An antibody Fv against a bacterial DUF2187 family protein

An arginine on one of the target's strands stood out at this site, offering a positive charge, hydrogen-bonding groups and a long aliphatic stem. The target was a bacterial DUF2187 family protein, possibly a single domain of it, and the binder was an antibody Fv. All structures and outcomes described here were computed, with the interfaces of predicted complexes compared and nothing measured.

Target sequence: EILIRREGTTMPEEQPTPPPPVEVGAIVKINAGEDKGEEAKVIAVYTNSVAVELNKMQKNGTLARTVLSHKEYSKK

Starting Fv: VH: EVQLVESGGGLVQPGGSLRLSCAASGFTFSSYGMSWVRQAPGKGLEWVANIKSDGSKTYYLDSLKGRFTISRDNAKNSLYLQMNSLRAEDTAVYYCARDSDYGEGVYDPWGQGTLVTVSS VL: DIQMTQSPSSLSASVGDRVTITCRASQGIKLFLAWYQQKPGKAPKLLLYAISNLASGVPSRFSGSGSGTDFTLTISSLQPEDFATYYCQQDLTIPYTFGQGTKVEIK

Structure prediction before any mutation:
């Protein structure tokens, strides 16, 4: 969770976002957060982030889902 | 263009069975996961079941496991819901819904629904 | 299971009014929130996904905001065709759950 501070400065939302190199279905490596070092499957691509499935089975028999900014993962 | 058309609803007594069908057109059916979502009269929406695009996995609302079976035939562009041991609380309009291009579990489009009434 | 609670259950407003509907999840759902519109006798229609993104063909007077557990759908200038019931829905995990709905009536 990133705390954004705005003390008289406006931060452009769309920059400096790296270009997303990934498509839905791609496998990525997580570079930050609790799941750093794990692989995840991209299930949706947004302007500044991706939604992914983690290799963490939940009690309901589905894989856990989370969101990564484009800076928080790299292609495998 | 993209269309989902449900059929097979009707009046049935408790303990009975119905098989719902959903005919899909205007898109590559085999590329999308599909769900059934129901709405009891005057009530909100309730997710029932989901099936992956290739049919490899199915998921159900826990209270419906063992009574309802979701299936698909990708060669016929068709989704099905077999409903057994029906109860009055299963009375609802049943919608066929496609996983959207925006993610699984977000539905776009929906069919117009077929009414199932379970009554003595 | 994740419970979704909408407020208000119904509202009446005039054409041109700004309308706000809230949705609260019983636990954090990250970006996994969608909004649907349903007109009487019709199927639901997707309005917004991932909190704030408009689905294709949805007018820009619809917007979404929020984070964590608290989310808002706003209609900036209500039009006669916006008379409908609105549902929020979490798509983080099964069972995918919907709010109870908010009926918008136009006076």
């Amino acid at each position: 969770e990133i705390l954004i501070r705005r003390e008289g400065t406006t931060m452009p939302e769309e920059q400096p976002t790296p270009p997303p190199p990934v498509e839905v279905g791609a496998i990525v490596k997580i570079n930050a957060g609790e799941d750093k070092g794990e692989e995840a499957k991209v299930i949706a691509v947004y302007t500044n982030s991706v939604a992914v499935e983690l290799n963490k089975m939940q009690k309901n028999g589905t894989l856990a889902r989370t969101v990564l900014s484009h800076k928080e993962y790299s292609k495998k | 263009e993209v269309q989902l058309v449900e059929s097979g609803g009707g009046l049935v007594q408790p303990g009975g069975s119905l098989r719902l069908s959903c005919a899909a057109s205007g898109f590559t059916f085999s590329s999308y996961g599909m769900s059934w979502v129901r709405q009891a009269p005057g009530k909100g929406l309730e997710w029932v079941a989901n099936i992956k695009s290739d049919g490899s996995k199915t998921y159900y609302l826990d209270s419906l496991k063992g009574r309802f079976t979701i299936s698909r035939d990708n060669a016929k562009n068709s989704l099905y819901l077999q409903m057994n041991s029906l109860r009055a609380e299963d009375t609802a309009v049943y919608y066929c819904a496609r996983d959207s291009d925006y993610g699984e579990g977000v539905y776009d489009p929906w069919g117009q629904g077929t009414l199932v009434t379970v009554s003595s | 299971d994740i419970q979704m609670t909408q407020s208000p259950s119904s509202l009446s407003a005039s054409v041109g009014d700004r309308v706000t509907i809230t949705c609260r999840a019983s636990q954090g759902i990250k970006l996994f929130l969608a909004w649907y519109q349903q007109k009487p006798g019709k199927a639901p229609k997707l309005l917004l996904y991932a909190i704030s993104n408009l689905a294709s063909g949805v007018p820009s007077r619809f917007s979404g905001s929020g984070s964590g557990t608290d989310f808002t759908l706003t209609i900036s200038s209500l039009q006669p065709e916006d008379f409908a019931t609105y549902y929020c829905q979490q798509d983080l995990t099964i069972p995918y759950t919907f709010g109870q709905g908010t009926k918008v009536e136009i006076k």

Numbering is sequential along each chain. Binder residues carry H: or L: for the heavy or light chain, and target residues have no prefix. The arginine, R65, lay on a strand surface with I43, A51, E53, T66 and V67, bordered by loops bearing Y46 and T47 on the one hand and Q58, N60 and T62 on the other. Each variant was made from, and compared with, the best design so far, called the parent.

The first variant, L:F32L, changed a CDR-L1 phenylalanine that lay against A51, R65, T66 and V67. It came out behind in the prediction. No reliable binding pose emerged, suggesting that leucine, although hydrophobic, could not cover this patch as a broad, flat ring did.

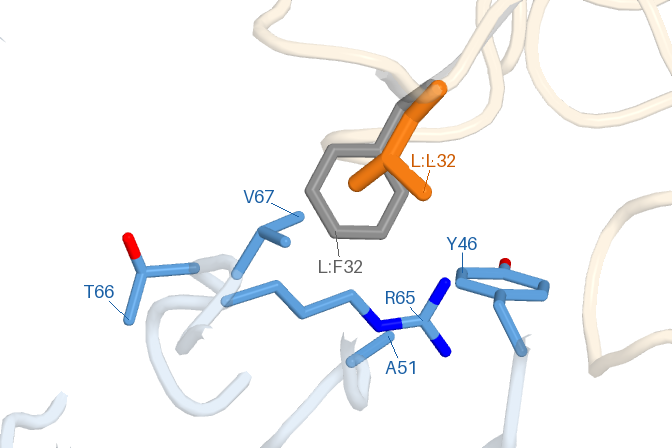
L:F32L is overlaid on the parent's pose near A51, R65, T66 and V67, with the old side chain gray, the new one orange and target residues blue. Each close-up shows one of several predicted models, with close polar atoms joined by dashes; some don't hold up in repeat predictions, and the text doesn't count them.

In H:Y59N + L:I94V, both original residues rested on T62, and the isoleucine also met N60 through packing and a backbone hydrogen bond. The prediction put this pair behind the parent. Its placement was uncertain. Both side chains had shrunk, perhaps leaving the loop poorly supported, but their effects could not be separated.

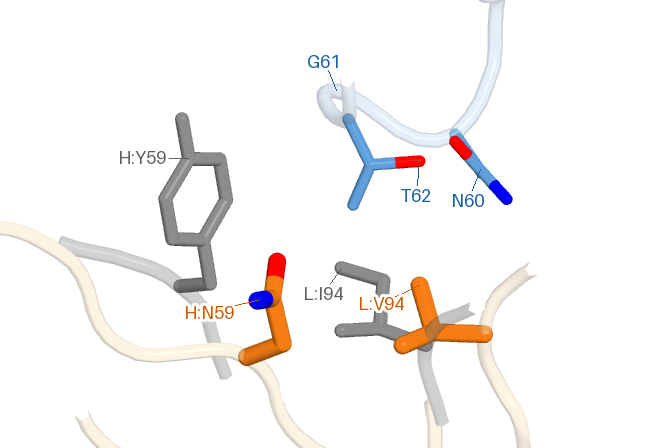
H:Y59N + L:I94V is shown beside N60, G61 and T62.

H:Y102N + L:F32R replaced a CDR-H3 tyrosine that grazed A44 and Y46, together with the phenylalanine over the strand surface. This variant also fell behind, with no dependable pose. Arginine would have brought positive charge close to R65, although loss of either aromatic ring might have been enough.

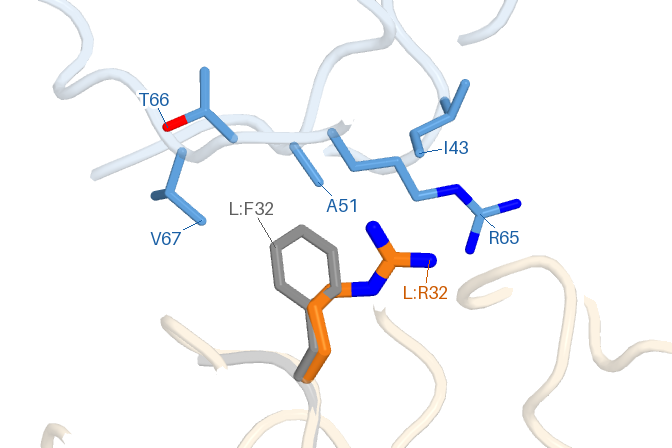
L:F32R is overlaid on the parent's pose near I43, A51, R65, T66 and V67.

L:L92V + L:I94T altered CDR-L3 where leucine leaned on R65 and isoleucine on N60 and T62. The parent stayed ahead in the prediction. The variant could not be placed with confidence, possibly because the shorter valine and more polar threonine together offered too little nonpolar surface.

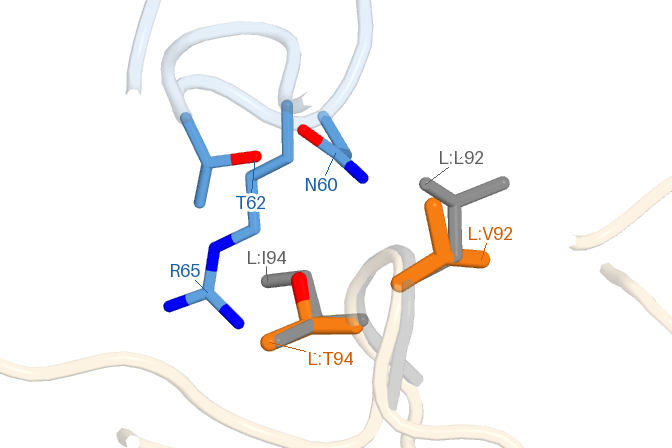
L:L92V + L:I94T is overlaid on the parent's pose beside N60, T62 and R65.

L:A50L + L:L92F enlarged a CDR-L2 alanine touching Y46 and the leucine against R65. It came out behind, and the modelled complex was unreliable. An alanine that already reaches its partner may have little spare room, but crowding at either position could have been responsible.

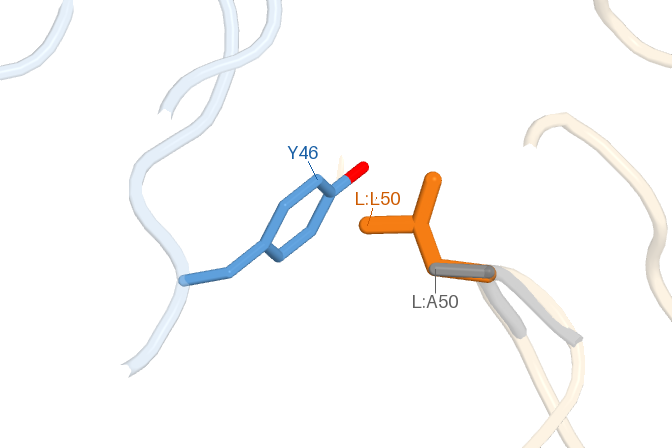
L:A50L is overlaid on the parent's pose next to Y46.

L:K30R changed a lysine that packed against T66 and hydrogen-bonded both to it and to the R65 backbone. In the prediction it finished behind the parent, without a settled pose. Since the charge was preserved, the wider, flatter tip of arginine may have been a poor fit.

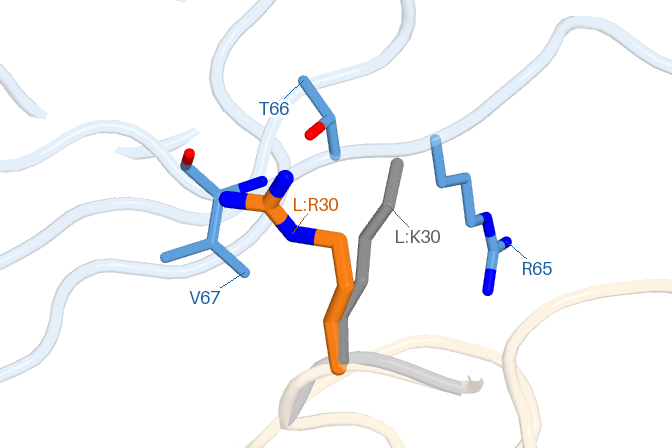
L:K30R is overlaid on the parent's pose near R65, T66 and V67.

Next door, L:L31F replaced a leucine in contact with V67. This change, too, came out behind. No trustworthy arrangement was found, and a rigid ring was plausibly too bulky for the space beside the valine.

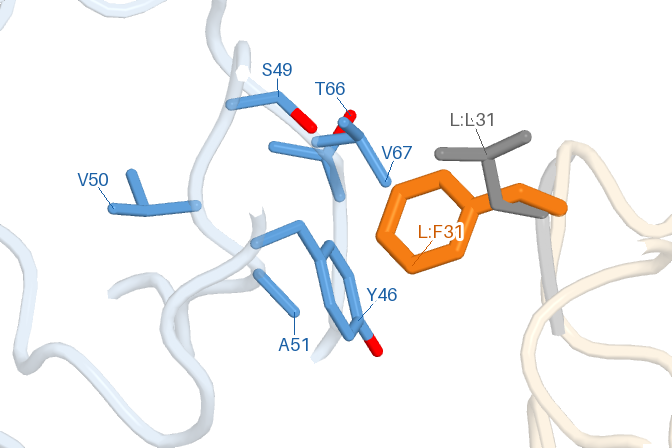
L:L31F is overlaid on the parent's pose among Y46, S49, A51 and V67.

H:G105D added a side chain to a CDR-H3 glycine that had no consistent contact with the target. It came out far ahead in the prediction and became the parent. The aspartate formed a salt bridge with R65, joining the one from H:E104. Elsewhere, H:E104 came to rest on I43, and H:K52 paired with the target's E53 while also approaching the like charge of R65. The backbone-mediated hydrogen bonds linking H:E104 and L:K30 to R65 were lost. Fuller pairing of the arginine's charge probably outweighed these costs.

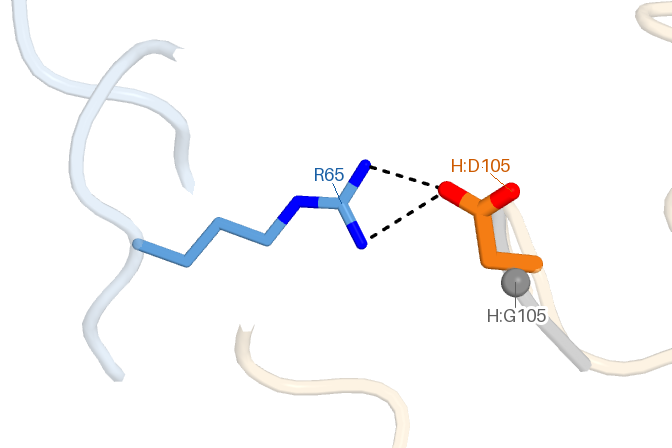
H:G105D is shown with R65, the earlier binder being overlaid on the new pose.

L:L92F + L:I94Q returned to the leucine on R65 and the isoleucine on N60 and T62. The pair landed far behind the new parent. The pose shifted, and the phenylalanine only brushed R65. Glutamine kept the backbone hydrogen bond to N60 and the contact with T62, but no longer packed on N60. L:Y96 gained a hydrogen bond to R65, which apparently did not make up for the looser packing.

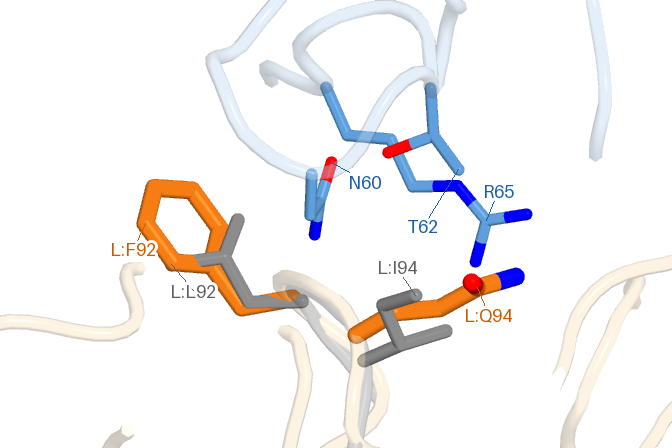
L:L92F + L:I94Q is shown beside N60, T62 and R65.

L:N53E changed a CDR-L2 asparagine that made no lasting target contact. The prediction placed it ahead, and it was carried forward. The glutamate packed against T47 and hydrogen-bonded to both its side chain and its backbone. H:E104 also gained a backbone-to-backbone hydrogen bond with I43, and L:K30 recovered its bond to the R65 backbone. The longer side chain seemed to bring an unused loop residue within reach, and a carboxylate is a good acceptor for hydroxyl and amide groups.

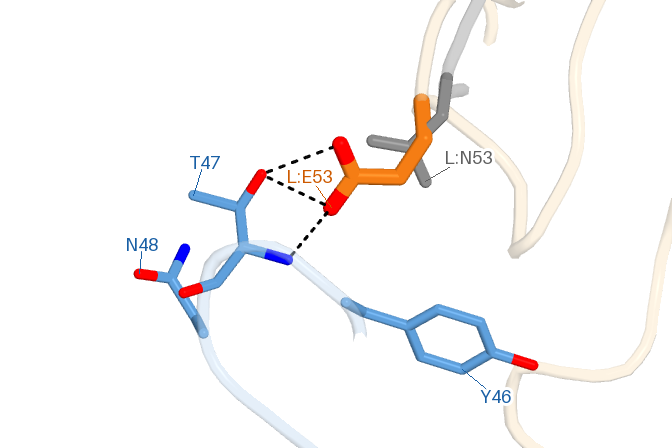
L:N53E is shown beside Y46, T47 and N48.

H:E104M + L:Y49L replaced a framework tyrosine lying on Y46 and the glutamate that bridged to R65, held I43 and sat near the like-charged target residue E53. This variant came out far behind, with no credible pose. Methionine would have relieved the repulsion but forfeited the salt bridge, while leucine removed an aromatic partner for Y46. Either loss could have mattered.

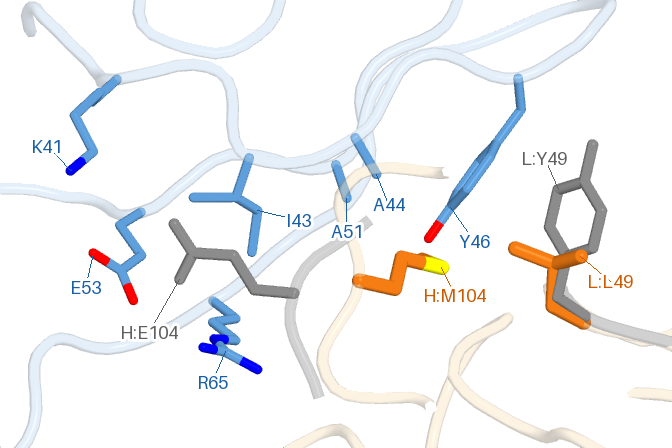
H:E104M + L:Y49L is overlaid on the parent's pose near I43, Y46, and the target's E53 and R65.

H:D101N + L:D91I removed two acidic groups. The first had no regular target contact, and the second residue hydrogen-bonded to R65 through its backbone. Together they came out ahead in the prediction, giving the next parent. H:N101 remained out of contact and L:I91 kept the backbone bond, while L:K30 again lost its bond to the R65 backbone. These contacts did not explain the gain, and neither change could be credited alone.

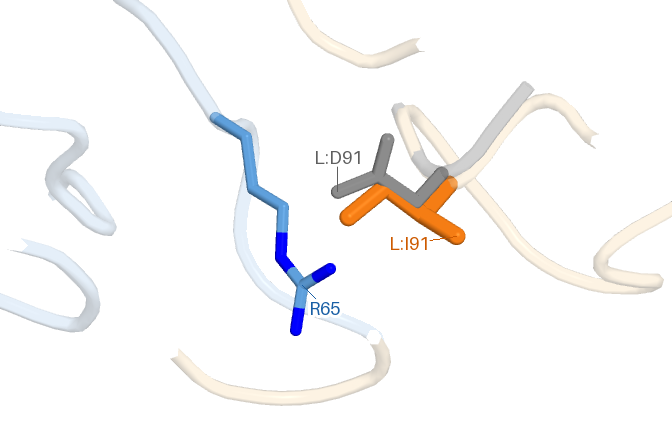
L:D91I is shown next to R65.

H:E104L changed only the glutamate that engaged I43 and R65 and lay close to the target's E53. The prediction left it far behind the parent. As with the methionine variant, no convincing pose remained. Leucine could in principle still pack on I43, so the carboxylate's attraction to R65 was probably worth more than its repulsion from E53 cost.

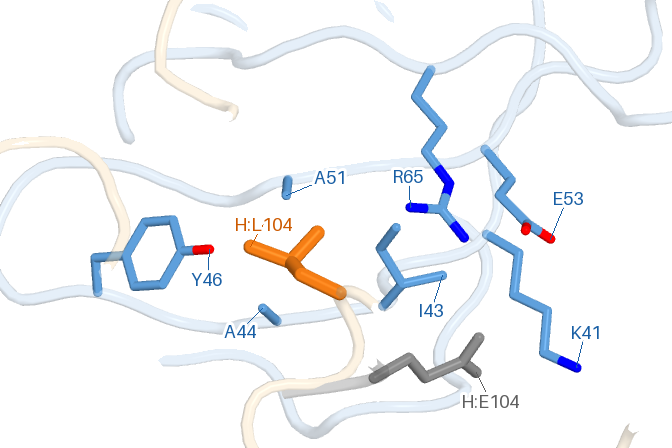
H:E104L is shown near I43, A51, and the target's E53 and R65.

H:Y102R replaced the tyrosine that lightly touched A44, V45 and Y46. It finished far behind in the prediction. The arginine made only glancing contact with V24, I43 and A44, and the salt bridge from H:E104 to R65 disappeared. A cation beside these nonpolar residues may have unsettled CDR-H3, or the tyrosine may have helped to hold the loop's shape.

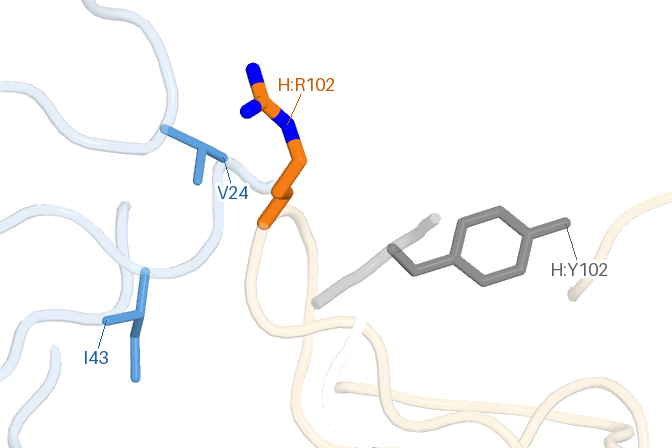
H:Y102R is shown near V24 and I43, the earlier binder being overlaid on the new pose.

H:G103L changed a glycine that skimmed I43 and A44. The variant came out far behind and could not be positioned reliably. Leucine may have collided with the strand, or the loop may have needed a backbone conformation that glycine adopts more easily.

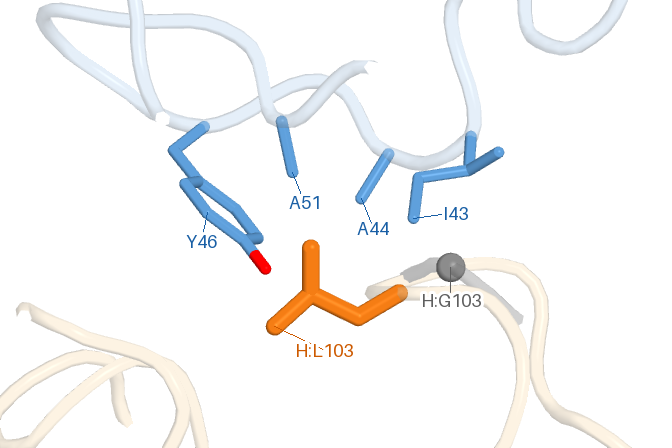
H:G103L is overlaid on the parent's pose near I43, A44, Y46 and A51.

The best design overall therefore carried H:D101N + H:G105D + L:N53E + L:D91I. It came out far ahead of the starting Fv, with a confidently predicted interface.

Final Fv: VH: EVQLVESGGGLVQPGGSLRLSCAASGFTFSSYGMSWVRQAPGKGLEWVANIKSDGSKTYYLDSLKGRFTISRDNAKNSLYLQMNSLRAEDTAVYYCARDSNYGEDVYDPWGQGTLVTVSS VL: DIQMTQSPSSLSASVGDRVTITCRASQGIKLFLAWYQQKPGKAPKLLLYAISELASGVPSRFSGSGSGTDFTLTISSLQPEDFATYYCQQILTIPYTFGQGTKVEIK

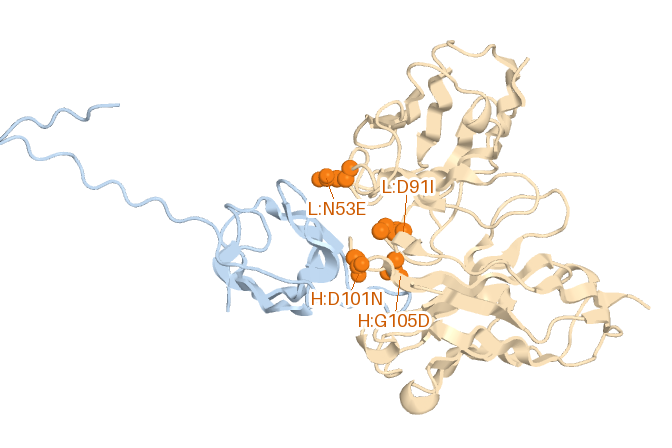
The whole final complex is shown with the target pale blue, the binder pale orange and the side chains that differ from the start as orange spheres.

Taken together, the predictions favored a binder organized around R65. Acidic side chains at H:104 and H:105 paired with its charge, L:Y96 and the backbone at L:91 supplied hydrogen bonds, and leucine at L:92 packed against it. The neighboring strand surface suited phenylalanine at L:32, leucine at L:31 and lysine at L:30, while T47 suited a long hydrogen-bond acceptor at L:53. L:Y49 and L:A50 covered Y46, and H:Y59, L:T93 and L:I94 held the loop from Q58 to T62, although none of these was changed alone.

The predictions disfavored a hydrophobic replacement for H:E104, bulk at H:103 or L:31, arginine at H:102 or L:30, and loss of the ring at L:32. Paired changes that disturbed L:L92 or L:I94 also fared poorly. What they favored was keeping the existing close packing and adding acidic groups where these could reach R65 or T47.